The target is a DUF6314 domain-containing protein from Phyllobacteriaceae.

Target sequence: MAGSLVGEWKVRRTMIDFLAGATYRFAGDAVVTENAFTEHGTMRIGSHEMPASRRYRLEPGEGSMRILHADGRDFIELEPEAAQTVRHLCGADLYVGHFFFRGLDEWAEAWRVTGPRKNYASLGRFRRFNA

Starting minibinder: MKKKEFLKYVEKKIFNADDDEQELKPLMLFVYYENDDPKDIKKLIKIFKKETDPPFSKKVNLGDYEVEE

Backbone model:
């Protein structure tokens, strides 16, 4: 699982923010190494476009992969399953994520995040670059 | 419909989408699957009807993205 994700990925993401009542779109690239996930690209919000990035730390395990926030706090763990659900409680905000893998060159993540200060959903698509 | 079967249907729609417009449908289906609040469903309908197009705001939730303005 962890080693199979190493490489470069083209990324598209659509986000729906129910608090703002708006849709955002991201397009960019992601680089996955054995210990890092980084995404850089452009976020489109209404008529505005601006640079955007995100990152996580990765820790490979026996067939699994731990994903941590950039500051080292635990987030989720992915198992070697083609479709799986992950859950994370950040304070009172509940993150429910669904990961889908198709072959070695495509994966997707769908998130539903609810809480006192967050109410959004997102769908990200990843296609391996130069595969 | 059972949960696993619905998720497989959503997964198929996700991977068969060729562009951003085609990805909106499986995202909406996923929200229906994961959402119990009728107010959010009504907001979803308004968003897809393009009745709301707010200007950029620092208060917009961008998940874990850092954005430069």
């Amino acid at each position: 699982m962890a080693g199979s994700l190493v490489g470069e990925w083209k990324v598209r993401r659509t986000m729906i923010d129910f608090l703002a009542g708006a849709t955002y779109r991201f397009a960019g690239d992601a680089v996955v190494t054995e210990n890092a996930f980084t995404e850089h690209g452009t976020m489109r919000i209404g008529s505005h476009e601006m640079p955007a990035s995100r990152r996580y730390r990765l820790e490979p395990g026996e067939g699994s992969m731990r994903i941590l926030h950039a500051d080292g706090r635990d987030f989720i763990e992915l198992e070697p399953e083609a479709a799986q659900t992950v859950r994370h409680l950040c304070g009172a905000d509940l993150y429910v994520g669904h990961f889908f893998f198709r072959g070695l060159d495509e994966w997707a993540e769908a998130w539903r995040v609810t809480g006192p200060r967050k109410n959004y959903a997102s769908l990200g698509r990843f296609r391996r670059f130069n595969a | 419909m059972k949960k696993k079967e619905f998720l497989k249907y959503v997964e198929k729609k996700i991977f068969n989408a060729d562009d951003d417009e085609q990805e909106l449908k499986p995202l909406m289906l996923f929200v229906y699957y994961e959402n119990d609040d009728p107010k959010d469903i009504k907001k979803l309908i308004k968003i897809f009807k393009k009745e709301t197009d707010p200007p950029f705001s620092k208060k917009v939730n961008l998940g874990d993205y850092e954005v430069e303005e």

All structures and outcomes here come from computed predictions, not from measurements.

With I14Y and N61L, the starting design is predicted to remain the better binder. Binder I14, in helix 1, rests against target F100, L123 and R125, while binder N61, in strand 1, touches target Y120 and makes a backbone hydrogen bond to D17. The mutant cannot be placed reliably on the target. Tyrosine may be too bulky at position 14, but either mutation could be responsible.

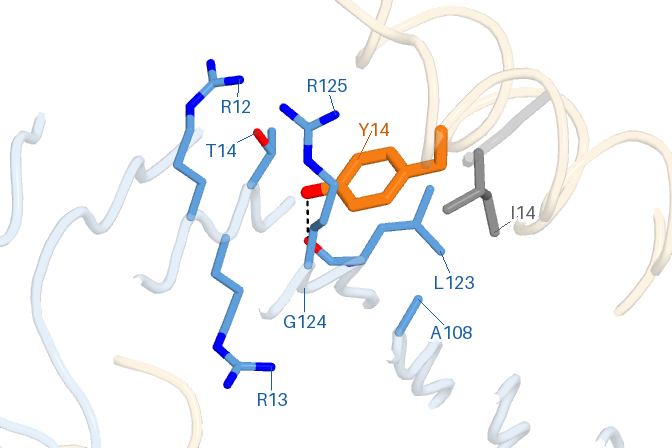
I14Y near target L123 and R125, with the old side chain gray, the new one orange and target residues blue. The close-ups each come from a single predicted structure, whose polar contacts are dashed; the text goes by what most predictions agree on, which may be fewer bonds.

The E11I, F30K, D40E mutant is predicted to bind worse, again without a trustworthy pose. Binder E11 originally touches target F100, and binder D40 forms a salt bridge with target R112. Binder F30, in helix 2, lies across target H98, A110, W111 and R112. Replacing that ring with a positive charge beside an arginine is a plausible problem, though it is not tested alone.

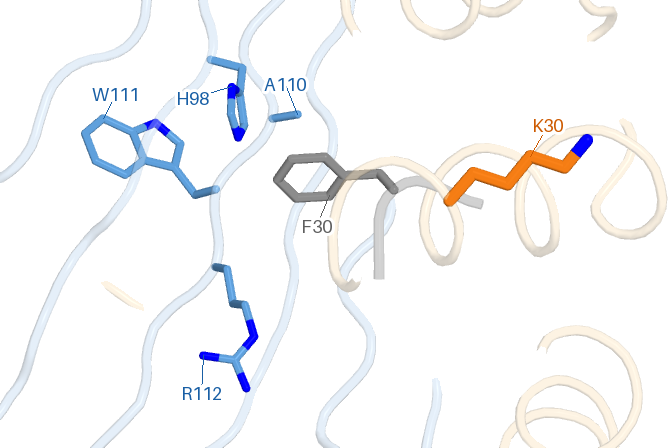
F30K with target H98, A110, W111 and R112.

The likely effect of E23D and E68I is stronger predicted binding. Binder position 68, in strand 2, keeps its backbone hydrogen bond with target P51, and isoleucine extends the packing to target A52 and S53. Beta-branched side chains suit strands, which may help. The shorter D23 gives up salt bridges to target R12 and R125, but binder D19 now pairs with target R125 and R127. This mutant becomes the running best.

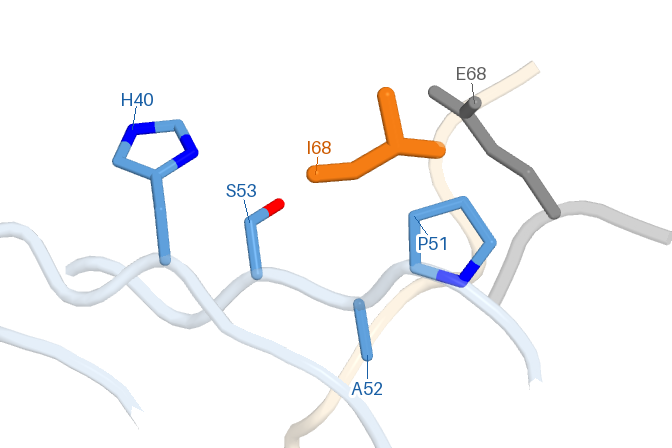
E68I with target P51, A52 and S53.

For D40M with P54K, the modelled strength of binding grows. In helix 3, M40 stays against target F18 but drops the aspartate's bonds to target R112 and N119. A flexible, nonpolar methionine may simply be a better neighbor for that ring. In the following loop, P54 had no consistent contact, whereas K54 touches target I45 and hydrogen-bonds to the backbone of target A20. Either could contribute, and both carry forward.

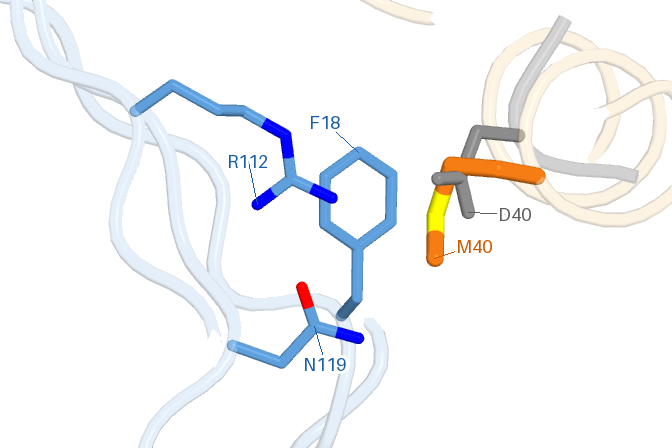
D40M with target F18, R112 and N119.

The predicted outcome of D19E and L62V is essentially no change in target engagement. The longer E19 adds salt bridges with target K10 and R125 to the one with R127. The smaller V62 keeps target M15 and Y24, exchanging D17 and Y120 for M43. Extra salt bridges do not guarantee a better design, and neither mutation is kept.

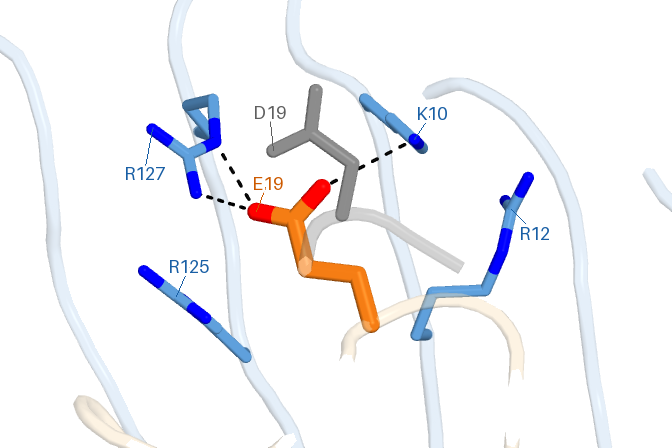
D19E with target K10, R12, R125 and R127.

L24Y and E66I together make the binder better in the prediction. Binder L24, in helix 2, had touched target T14, T23 and R25, while tyrosine finds no lasting partner. Position 66 keeps the same backbone pairing with target S53. Elsewhere, binder N35 and L44 gain packing against target R112 and I16, respectively. The contacts at the mutated sites do not explain the gain, although isoleucine may steady strand 2. Both mutations join the running best.

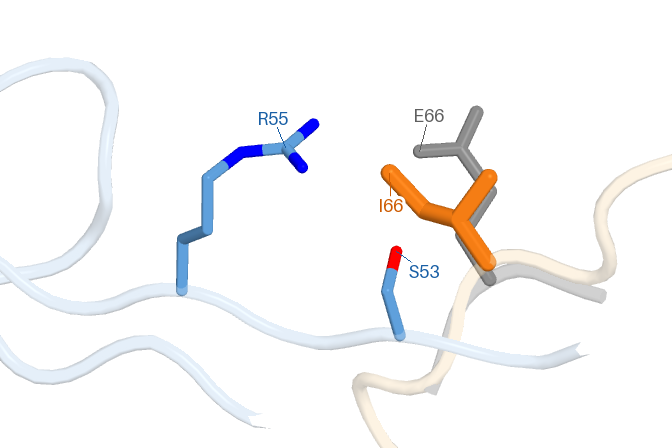
E66I with target S53 and R55.

If I14L, F30L and K43T go in, the running best is expected to be the better binder by far. L14 loses target F100, and L30 retains only target A110 from the patch the phenylalanine covered. In helix 3, T43 still touches target F18 but no longer hydrogen-bonds to its backbone. Contacts erode on all three helices, which may explain why the loss is so large.

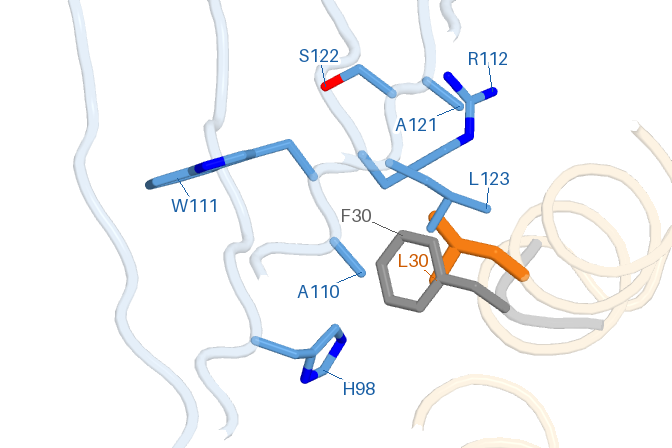
F30L with target H98, A110, W111 and R112.

The V10L, T52S mutant binds worse in the model. Binder position 10, in helix 1, has no stable target contact with either side chain, and loop position 52 only grazes target I45 and G46 in both. Binder F15 loses target F101, but new hydrogen bonds appear elsewhere, so the contacts offer no clear explanation.

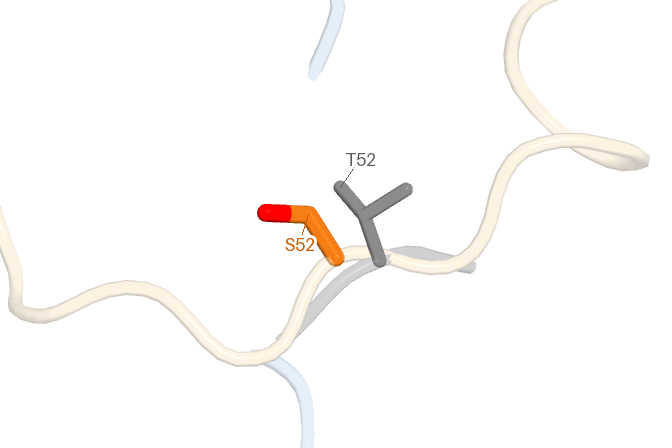
T52S, with no target residue close enough to draw.

With N35S and K43R, predicted binding gets neither stronger nor weaker. Serine loses the hydrogen bond and packing that binder N35 made with target R112, which suggests these are dispensable. Arginine, long and positive like lysine, preserves both the contact with target F18 and the hydrogen bond to its backbone. The running best stays.

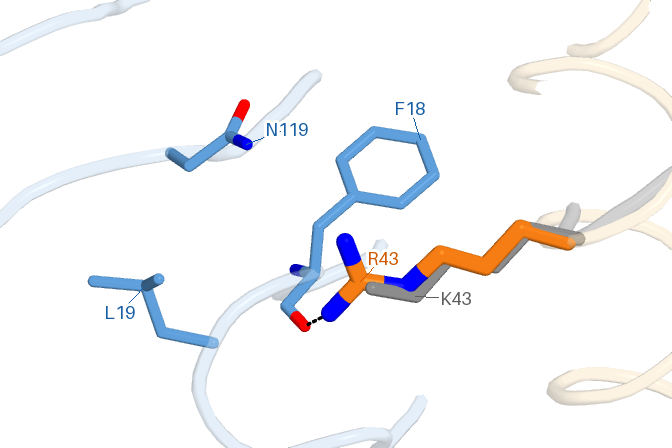
K43R with target F18, L19 and N119.

For D18E with D19S, computed binding strength shrinks. Both sit in the loop after helix 1. Binder D18 only brushed target R125, and glutamate makes no regular contact. Binder D19 had salt bridges to target K10 and R125, whereas serine offers a backbone hydrogen bond to R125. Removing a negative charge beside this basic patch is the likelier cause.

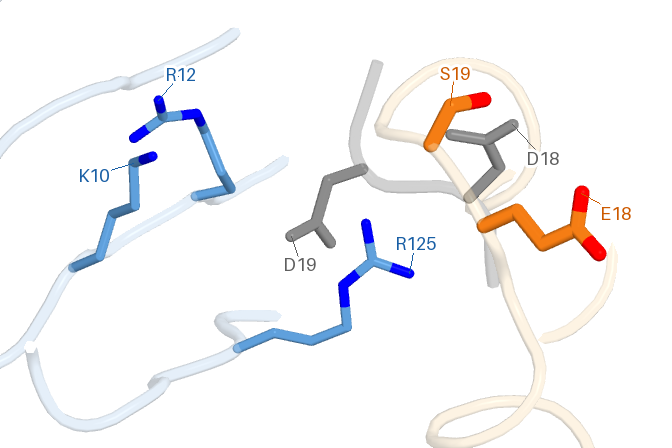
D19S and D18E with target K10, R12 and R125.

The outcome of L27Y and N61V is a large predicted loss of binding. Binder L27, in helix 2, nestles among target T14, I16, A121, S122 and L123, while tyrosine reaches only L123. Binder F30 also loses target A110, W111 and R112, suggesting that the oversized ring displaces the helix. V61 picks up target Y24, apparently without compensating.

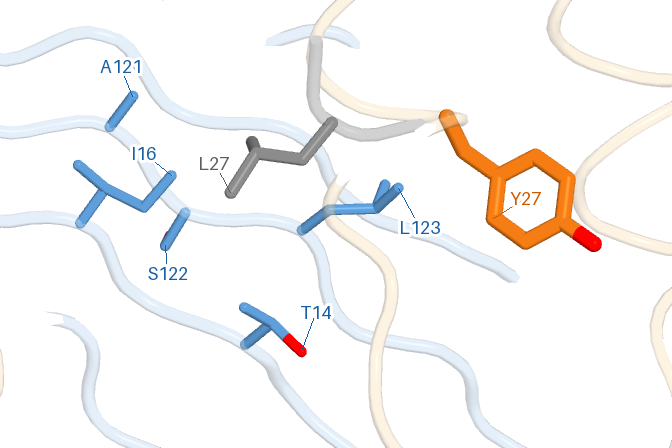
L27Y with target T14, I16, A121, S122 and L123.

F56L and L62I leave the binder predicted to perform about the same. In the loop after helix 3, leucine keeps target M43, I45 and M50, loses R44 and H48, and gains Y24. In strand 1, I62 adds target M15, D17 and Y120 to its Y24 contact. Both positions remain hydrophobic, which may be why the pair is tolerated. Neither is adopted here.

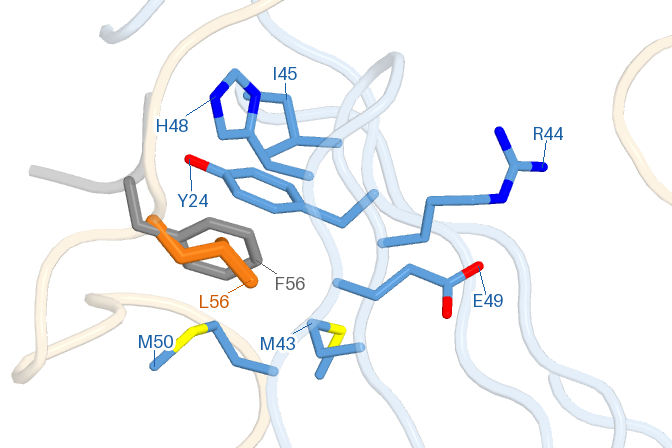
F56L with target Y24, M43, I45, H48 and M50.

If F30L is combined with N61K, the running best is expected to stay ahead. L30 holds target A110, W111 and R112 this time, but both it and binder Y33 lose target H98. Position 61 makes only glancing contact either way. Both F30L mutants lose those H98 contacts and fare worse, so the aromatic ring probably matters, although neither isolates it.

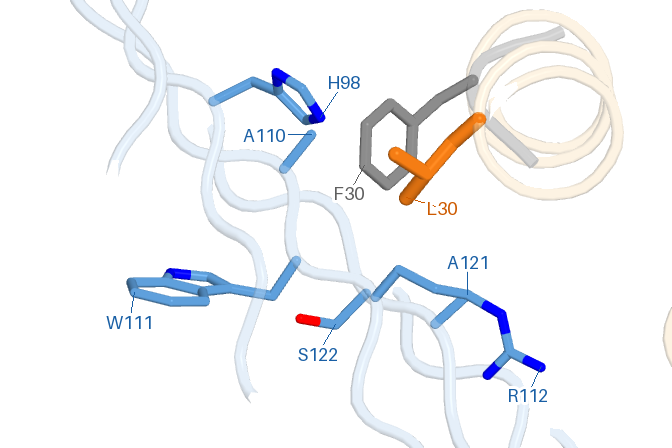
F30L with target H98, A110, W111 and R112.

The D19G, D53E mutant is predicted to bind less well. Glycine removes the salt bridges from binder position 19 to target K10 and R125, and may loosen the loop. E53 keeps the hydrogen bonds to target S47 but loses the one to H48. Either could hurt, and the result fits the earlier loss involving D19S.

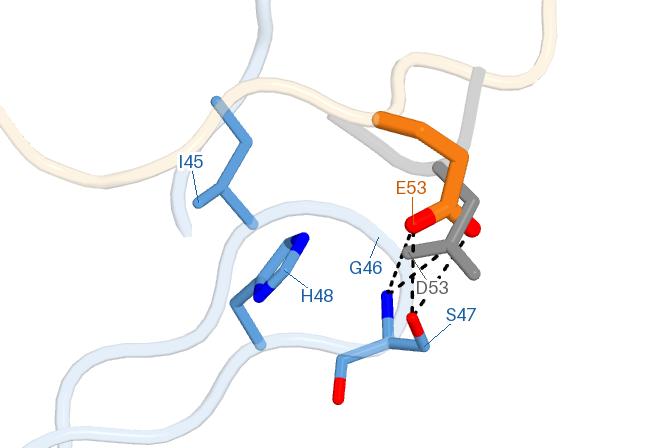
D53E with target G46, S47 and H48.

The expected effect of A17K and Q22N is weaker binding. Binder A17 makes a backbone hydrogen bond to target R125 that disappears with lysine, whose charge may be unwelcome near the arginine. In the same loop, the shorter N22 still reaches target R25, now through a backbone hydrogen bond. Binder L27 also loses target L123, so the disturbance may spread into helix 2.

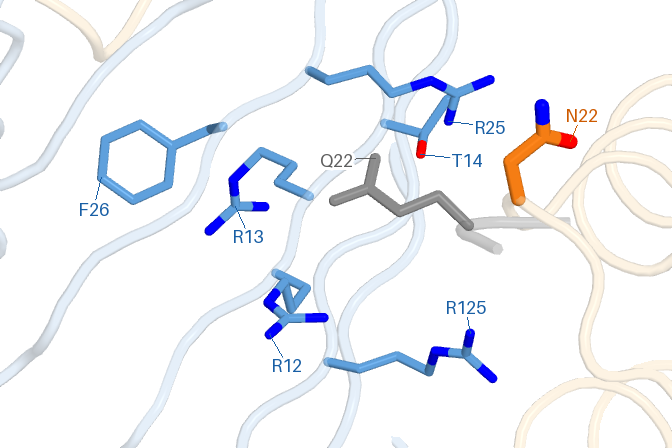
Q22N with target R12, R25 and F26.

For L44F with F48K, both in helix 3, predicted binding strength persists. F44 covers target I16 and F18 just as leucine did. K48 keeps target T23 but lets go of T14 and I16. These positions seem fairly forgiving, unless opposing effects cancel. The running best is unchanged.

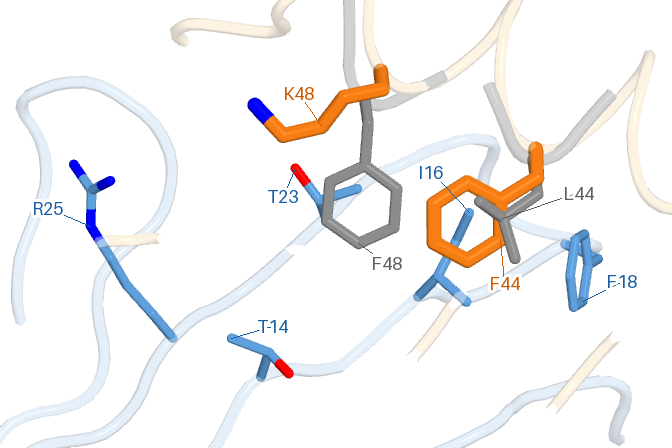
F48K and L44F with target T14, I16, F18 and T23.

The computed outcome of T52S, F56L and L62I is no real change in binding, so the mutant is set aside. S52 still skims target I45 and G46, L56 retains only target I45 and M50, and I62 sits against target M15, Y24 and M43. Tolerance of T52S here hints that V10L caused the earlier loss, though the accompanying mutations differ.

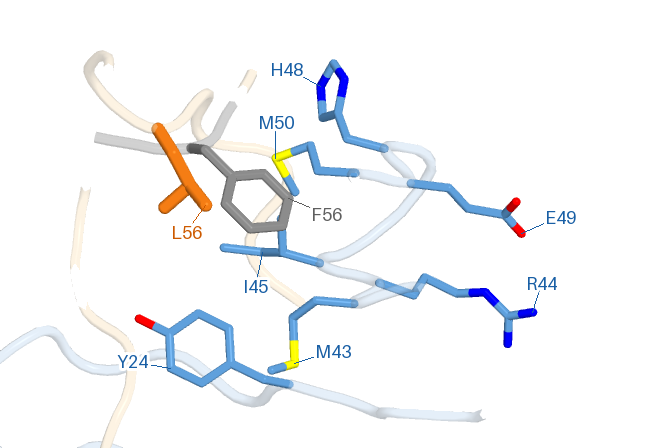
F56L with target M43, I45, H48 and M50.

D20E, K59R and L62I make the design a better predicted binder, and all three are kept. Binder D20 had no persistent contact, but the longer glutamate forms salt bridges with target K10 and R12. R59 loses the lysine's faint contact with target D17. I62 again adds target M15 and M43, and binder D64 gains a salt bridge to target R54. Since earlier L62I mutants were neutral, D20E is the most plausible contributor, though it is not isolated.

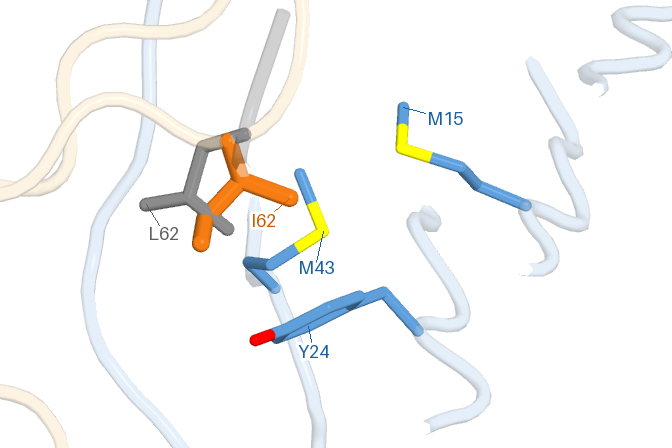
L62I with target M15, Y24 and M43.

This mutant is the overall best, carrying D20E, E23D, L24Y, D40M, P54K, K59R, L62I, E66I and E68I. It is predicted to bind far better than the starting design, with a confidently modelled interface.

Final sequence: MKKKEFLKYVEKKIFNADDEEQDYKPLMLFVYYENDDPKMIKKLIKIFKKETDKPFSKRVNIGDYIVIE

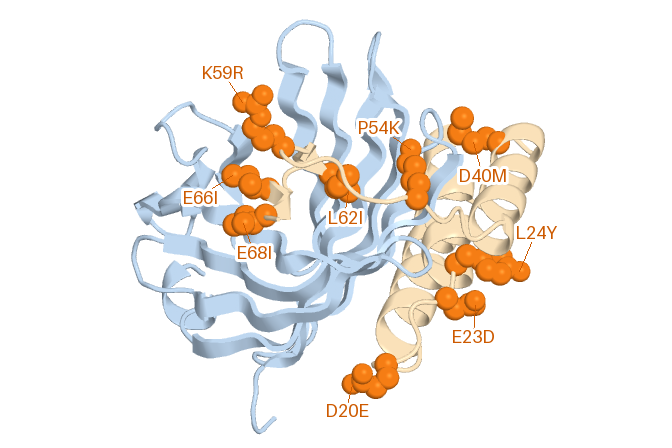
The final complex, with the target pale blue, the binder pale orange and side chains that differ from the start as orange spheres.

Because every mutant combines changes, the preferences of individual positions are inferences. The predictions favor keeping closely fitted hydrophobic residues on the first two helices: binder I14 and F15 around target F100, binder L27 between target I16 and L123, and an aromatic F30 beside target H98 and R112. They also favor acidic residues at binder positions 19 and 20, facing target K10, R12, R125 and R127.

Around target F18, the predictions favor nonpolar side chains at binder positions 40 and 44 and a long hydrogen-bond donor at 43. Binder positions 56 and 62 accept more than one hydrophobic side chain. Binder Y65, never mutated, packs broadly and hydrogen-bonds to target R13 and E39, while isoleucines at 66 and 68 appear to suit the strand that pairs with target P51 to S53. The changes to avoid, by these predictions, are tyrosine at binder position 27, reshaping I14, removing the ring at 30, and making the acidic loop less negative at 17 or 19.